A Helical Minibinder Against Archaeal Rpo5

A proline at the start of a helix, ringed by the binder's aromatic side chains, marks this site on Rpo5, a subunit of archaeal DNA-directed RNA polymerase. The binder is a helical protein of 92 residues.

Target sequence: MAKTIEKKQLDILQHKLVPNHVILSDKEKKDFLEKLKITPDQLPKIINTDPVAMYIDAKPGQIVKIIRKSHTAKEAVAYRLVVESNE

Starting design: GSITKEEIEELLEEAFDYLYRKSPKAYNQLQASGIDYEYLAEIIFEELEENGGDRRVFKKALKELIELFEFYKDFYKDDGFQVLIDFLEEFL

Predicted starting complex, target first:
């Protein structure tokens, strides 16, 4: 059976224990890559069937910003290229 | 005394080591989502600090974490997550 996430179970993906995932707009993606002078393939990857990626509807080729915030004001941010699962 | 951030981090690191030994794939899936033991320890410790170090708050946070890993176990159909869950349940 295909993987199924019921809407009530999706609330757990919004809990603070799961870092916030935000899809970069096309403009944000372009600006990000130009600023760092990198190509998308140089980024760490997240597959499109990742539960959080599926929840936010991230598509292959998009860049996801993963935000880890604490009240100590230290924000840890990671960027990942969304890629297609070969399954 | 109060549970320190370092103690929470060590507990979660050990739990994630069990996960990795049972299922490196499951471990890597969590890492790809940005869910690692350092992040989780920080969030749990912040919640504990905000509530005066109350052990009931710590146990509630562990129950919420177990629920998250039960979701991942069901989503991926991977028993490796059960090893992680069983370890954490010992601290409830």
């Amino acid at each position: 059976m295909a993987k199924t996430i019921e809407k009530k179970q999706l609330d757990i993906l919004q809990h603070k224990l799961v870092p916030n995932h935000v899809i970069l707009s096309d403009k944000e993606k372009k600006d990000f890559l130009e600023k760092l002078k990198i190509t998308p393939d140089q980024l760490p990857k997240i597959i499109n069937t990742d539960p959080v990626a599926m929840y936010i509807d991230a598509k292959p080729g998009q860049i996801v910003k993963i935000i880890r915030k604490s009240h100590t004001a230290k924000e840890a941010v990671a960027y990942r290229l969304v890629v297609e699962s070969n399954e | 005394g109060s549970i320190t951030k370092e103690e929470i981090e060590e507990l979660l690191e050990e739990a994630f080591d069990y996960l990795y030994r049972k299922s490196p794939k499951a471990y890597n899936q969590l890492q790809a989502s940005g869910i690692d033991y350092e992040y989780l320890a920080e969030i749990i410790f912040e919640e504990l600090e905000e509530n005066g170090g109350d052990r009931r708050v710590f146990k509630k946070a562990l129950k919420e974490l177990i629920e998250l890993f039960e979701f991942y176990k069901d989503f991926y159909k991977d028993d490796g997550f059960q090893v992680l869950i069983d370890f954490l349940e010992e601290f409830l």

The binder's second helix lies near target His21, Asp50 and Arg80, its third crosses target Leu17 and reaches His71, and its fourth covers the proline, Pro51. Each step alters the working design, the best binder so far, and only improvements are carried forward. All structures and outcomes here are predicted, and none is measured.

Step 1 changes glutamine 31 to leucine in the second helix, where the glutamine's backbone hydrogen-bonds to target Arg80. The change is predicted to be harmless but brings no gain. Leucine keeps the bond, which needs no particular side chain.

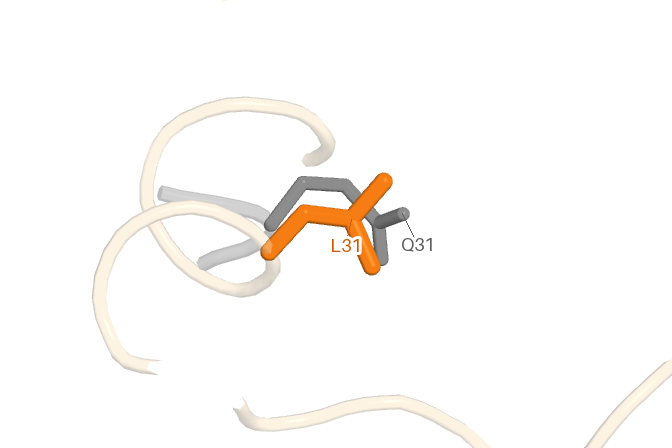
Glutamine 31 to leucine, with the old side chain gray and the new orange; target residues, blue in close-ups, are too distant to appear here. Only one of the repeated predictions is pictured each time, with dashes for its possible hydrogen bonds; the text goes by what most predictions agree on, which may be fewer bonds.

Step 2 changes phenylalanine 75 to tryptophan in the fourth helix, where the phenylalanine rests against target Pro51 and Met54. The result is a predicted gain, and tryptophan joins the working design. It keeps both contacts and hydrogen-bonds to the backbone of target Thr49. Its indole ring probably suits the site by combining a broad nonpolar face with an NH donor that phenylalanine lacks.

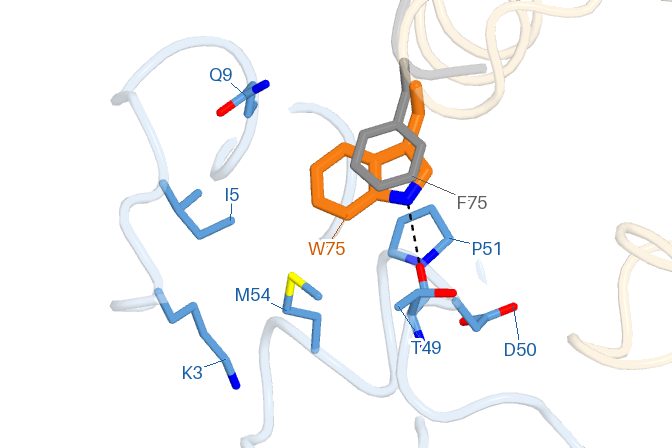
Phenylalanine 75 to tryptophan, beside target Thr49, Pro51 and Met54.

Step 3 changes isoleucine 43 to valine, at a third-helix position touching target Lys16 and Leu17. No difference is predicted, so isoleucine stays. Valine reaches both residues, suggesting that the extra carbon is dispensable.

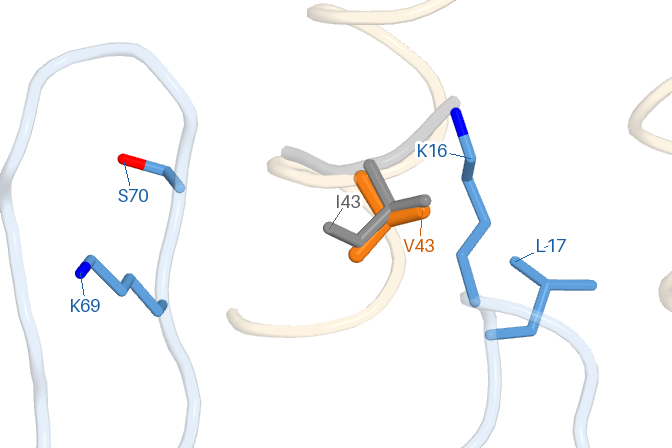
Isoleucine 43 to valine, near target Lys16 and Leu17.

Step 4 combines tyrosine 39 to leucine in the third helix with glutamate 64 to tyrosine in the fourth. Tyr39 hydrogen-bonds to the backbone of target Lys16 and lies against Leu17, Pro19 and Arg68, while binder Glu64 hydrogen-bonds to target His15. The pair is expected to hurt and is dropped. The leucine retains only Pro19 and Arg68, and the new tyrosine trades the His15 bond for one to the backbone of target Ile12, with added packing. Losing the original bonds may explain the cost, but neither change is tested alone.

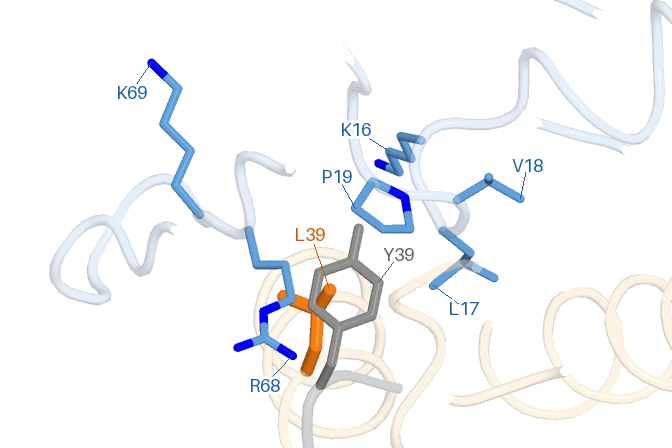
Tyrosine 39 to leucine, among target Lys16, Leu17, Pro19 and Arg68.

Step 5 changes glutamate 46 to tyrosine in the third helix, where the glutamate hydrogen-bonds along the target loop of Ser70, His71 and Thr72. This is a predicted loss, and glutamate stays. Tyrosine merely leans on His71, presumably because a bulky ring cannot replace a carboxylate as an acceptor for this loop.

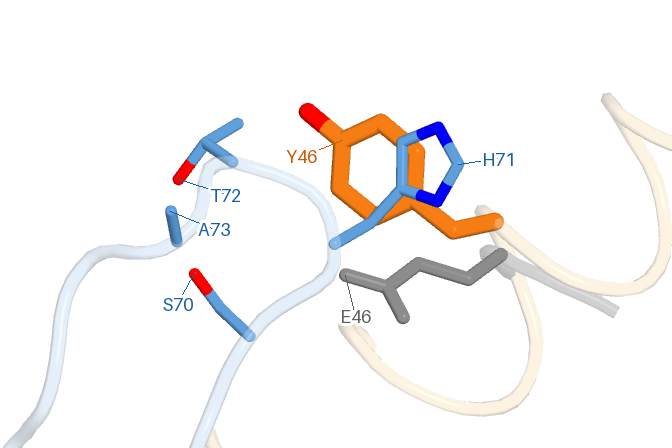
Glutamate 46 to tyrosine, beside target Ser70, His71 and Thr72.

Step 6 pairs isoleucine 43 to valine with glutamate 50 to aspartate, both in the third helix. The isoleucine touches target Lys16 and Leu17, and the glutamate hydrogen-bonds to target His71. The predicted effect is neutral. Valine preserves the packing while aspartate hardly reaches His71, so that bond seems to contribute little.

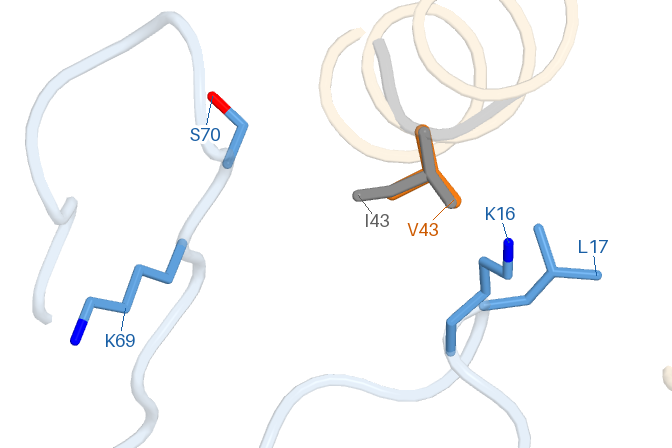
Isoleucine 43 to valine, with target Lys16, Leu17, Lys69 and Ser70.

Step 7 returns to glutamine 31 to leucine, at the backbone contact with target Arg80, now with binder Trp75 present. Neither gain nor loss is predicted, and the backbone bond again survives.

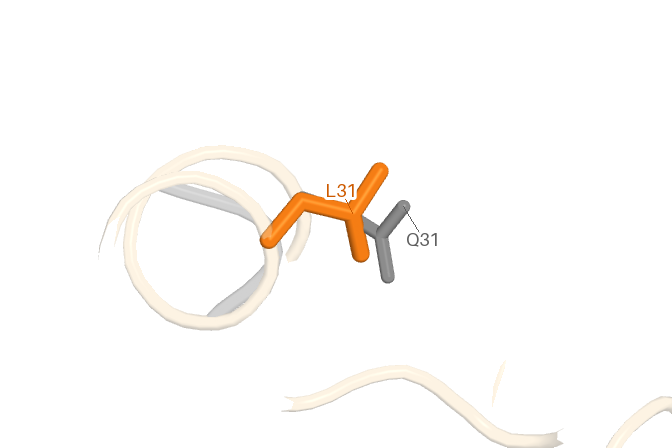
Glutamine 31 to leucine, with no target residue near enough to draw.

Step 8 changes serine 33 to asparagine in the second helix, where serine hydrogen-bonds to target His21 and Asp50. The change is expected to help and is kept. Asparagine bonds to the same partners and also presses against target His21 and Val52, perhaps filling this polar site better. Elsewhere, binder Tyr76 gains a bond to target Asp50, while some bonding to target His71 and Thr72 lapses.

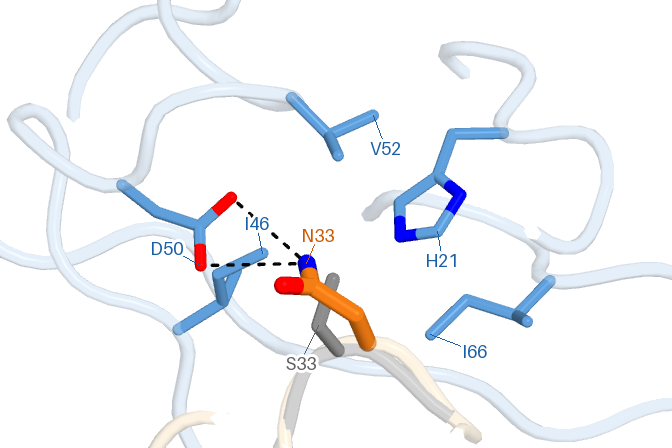
Serine 33 to asparagine, among target His21, Asp50 and Val52.

Step 9 changes glutamate 42 to serine, at a third-helix position resting on target Ser70. The prediction is essentially unchanged. Serine hydrogen-bonds to target Thr72 instead, apparently an even trade.

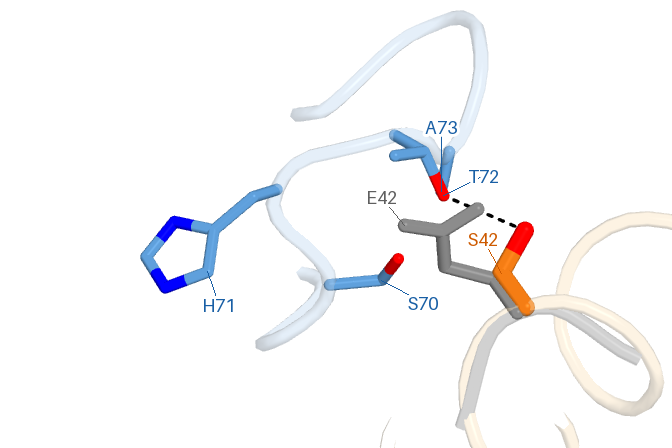
Glutamate 42 to serine, near target Ser70 and Thr72.

Step 10 changes glutamate 46 to aspartate, where the glutamate touches target Ser70 and His71 and bonds to the His71 backbone. The shortening is predicted to be harmless, without benefit. Aspartate keeps that bond and adds one to target Thr72, so the retained carboxylate probably supplies what tyrosine could not.

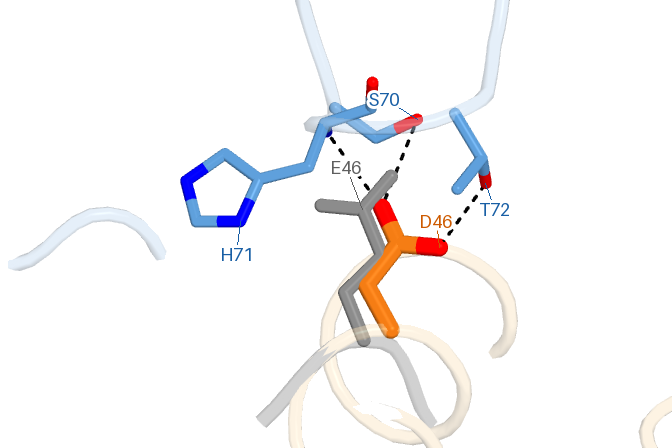
Glutamate 46 to aspartate, beside target Ser70, His71 and Thr72.

Step 11 joins glutamine 29 to arginine in the second helix with alanine 61 to glutamate in the fourth. The glutamine only grazes target Asp50, and the alanine has no lasting target contact. Together they give a predicted gain, and both enter the working design. Binder Glu61 forms a salt bridge with target Lys16, whereas Arg29 just brushes target Ile47 and Asp50. The charge pair is a plausible reason, although the two contributions cannot be separated.

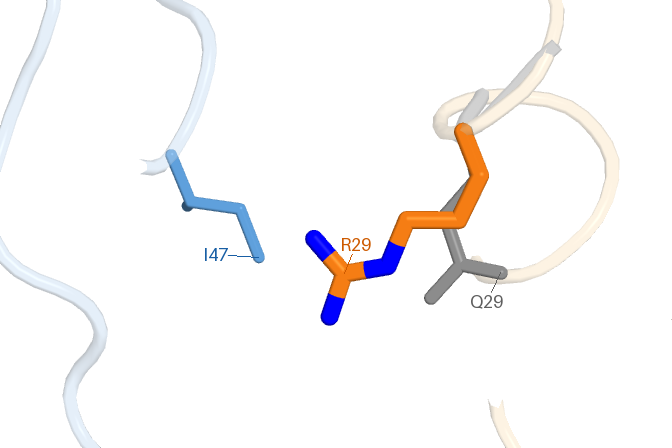
Glutamine 29 to arginine, near target Ile47.

Step 12 combines glutamate 46 to aspartate with tyrosine 76 to phenylalanine. The glutamate bonds to target Ser70 and His71, and the fourth-helix tyrosine bonds to target Asp50 and touches Pro51. The pair is expected neither to help nor to hurt. Aspartate holds the His71 backbone and phenylalanine stays on Pro51, suggesting that the tyrosine hydroxyl is optional.

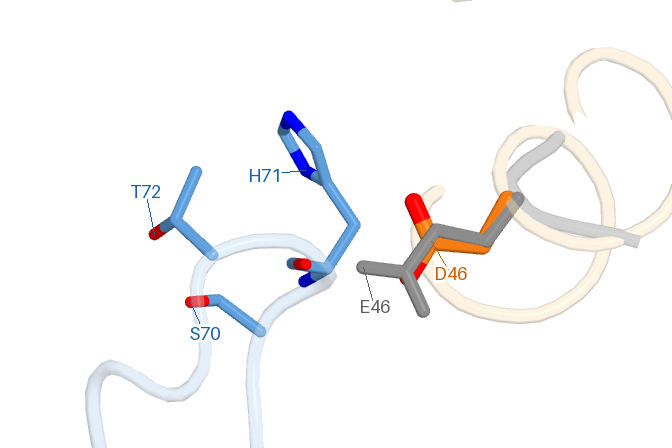
Glutamate 46 to aspartate, facing target Ser70, His71 and Thr72.

Step 13 changes glutamate 42 to aspartate and glutamate 46 to aspartate. Both glutamates touch target Ser70, and the latter also bonds to His71. The predicted outcome is level with the working design. Binder Asp42 scarcely reaches the loop, but Asp46 retains the His71 backbone bond, which may be enough.

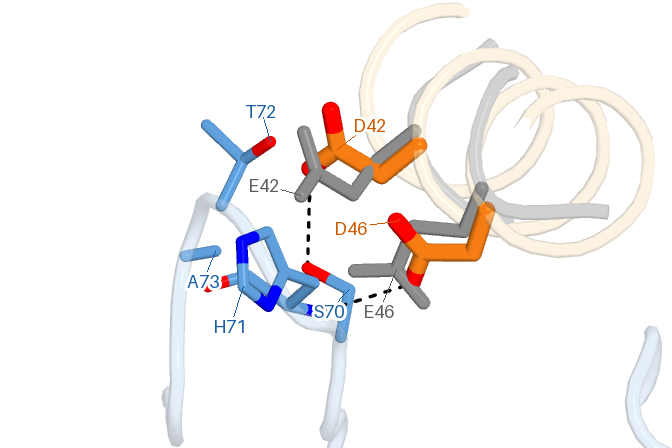
Glutamates 42 and 46 to aspartate, along target Ser70 to Ala73.

Step 14 couples glutamate 42 to aspartate, at the contact with target Ser70, with phenylalanine 87 to alanine, a fifth-helix position without persistent target contact. These changes are predicted to be harmless and no more. Aspartate largely lets go of Ser70 and alanine gains no partner, so neither position appears central to the interface.

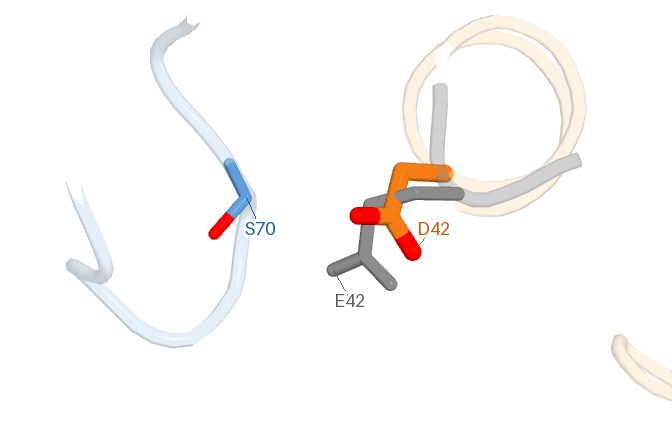
Glutamate 42 to aspartate, beside target Ser70.

Step 15 changes tryptophan 75 to arginine. The tryptophan now lies against target Lys3, Ile5, Pro51 and Met54 and hydrogen-bonds to Lys3 and the Thr49 backbone. A large predicted loss follows, and tryptophan stays. Arginine keeps only Pro51, while binder Tyr72 loses that proline and binder Ala32 loses target Ile46. A flexible, charged chain is probably a poor substitute for a ring on this largely nonpolar patch.

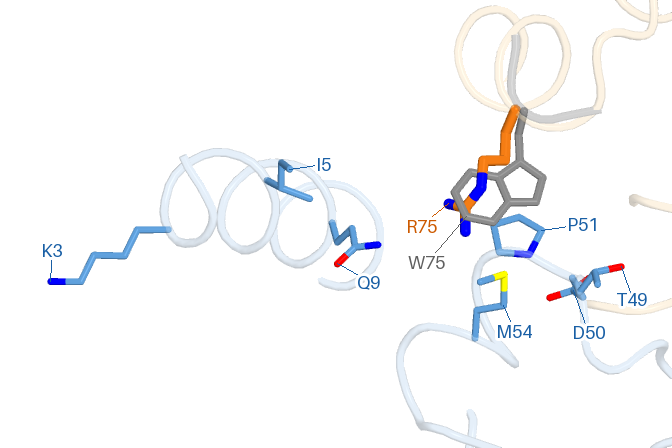
Tryptophan 75 to arginine, among target Lys3, Ile5, Thr49, Pro51 and Met54.

Step 16 revisits isoleucine 43 to valine, against target Lys16 and Leu17. Once more the predicted effect is neutral, probably because valine maintains both contacts.

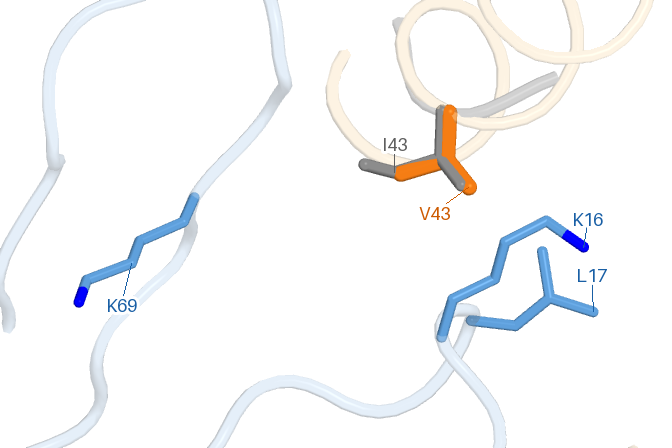
Isoleucine 43 to valine, near target Lys16, Leu17 and Lys69.

Step 17 combines glutamate 14 to arginine in the first helix with leucine 40 to serine in the third. The glutamate has no regular target partner, and the leucine touches target Leu17. No gain or loss is expected. Arginine also finds no partner, and serine only skims Leu17. Binder Tyr39, Ile43 and Leu65 still cover that residue, which may explain the tolerance.

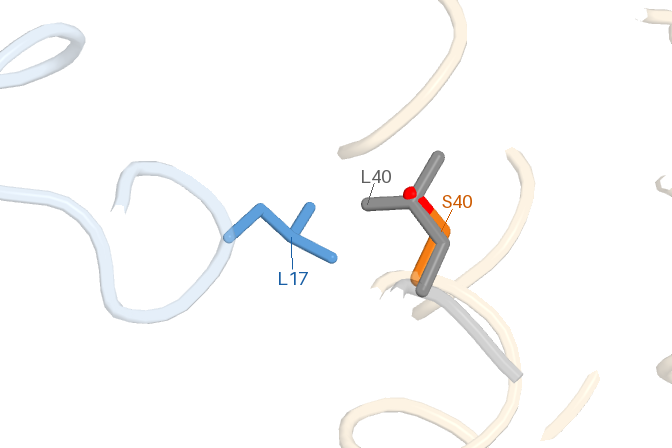
Leucine 40 to serine, beside target Leu17.

Step 18 changes glutamate 46 to aspartate alone, where the glutamate bonds to target Ser70 and His71. The prediction stays about the same, and glutamate remains. Aspartate touches both residues and keeps the His71 backbone bond, which again seems sufficient.

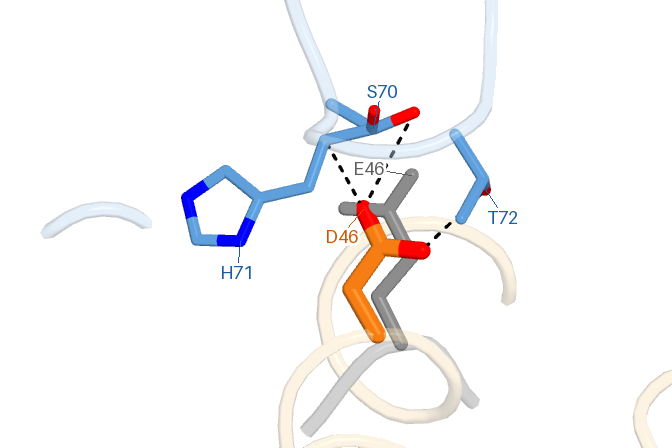
Glutamate 46 to aspartate, with target Ser70, His71 and Thr72.

The best design overall is the one from step 11, a large predicted gain over the start. It carries phenylalanine 75 to tryptophan, serine 33 to asparagine, glutamine 29 to arginine and alanine 61 to glutamate.

Final design: GSITKEEIEELLEEAFDYLYRKSPKAYNRLQANGIDYEYLAEIIFEELEENGGDRRVFKKELKELIELFEFYKDWYKDDGFQVLIDFLEEFL

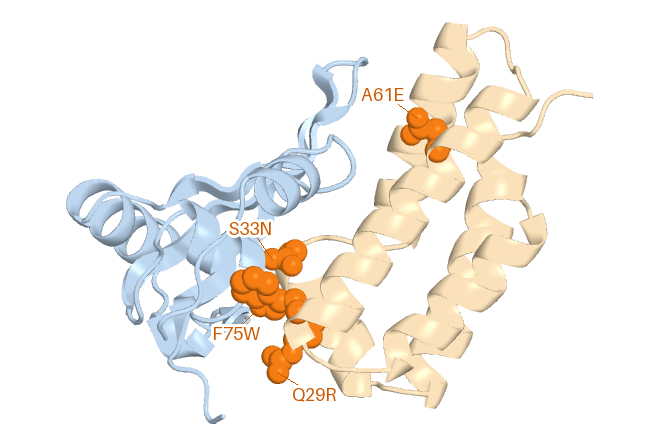
The final complex, with the target pale blue, the binder pale orange and the side chains that differ from the start as orange spheres.

Against this target, the predictions favor an aromatic cluster around Pro51, with tryptophan at binder position 75 covering the nonpolar patch and bonding to the target backbone. They favor asparagine over serine at binder position 33, facing target His21 and Asp50, and a carboxylate of either length at position 46 for the backbone of target His71. Around target His15, Lys16 and Leu17, they favor keeping binder Tyr39 and Glu64 and adding Glu61, the last supported only in combination with Arg29.

Binder positions 31, 40, 42, 43 and 50 tolerate the substitutions tried, as does the loss of the hydroxyl at 76. The predictions argue against arginine at 75 above all, and also against tyrosine at 46 and the combination of leucine at 39 with tyrosine at 64.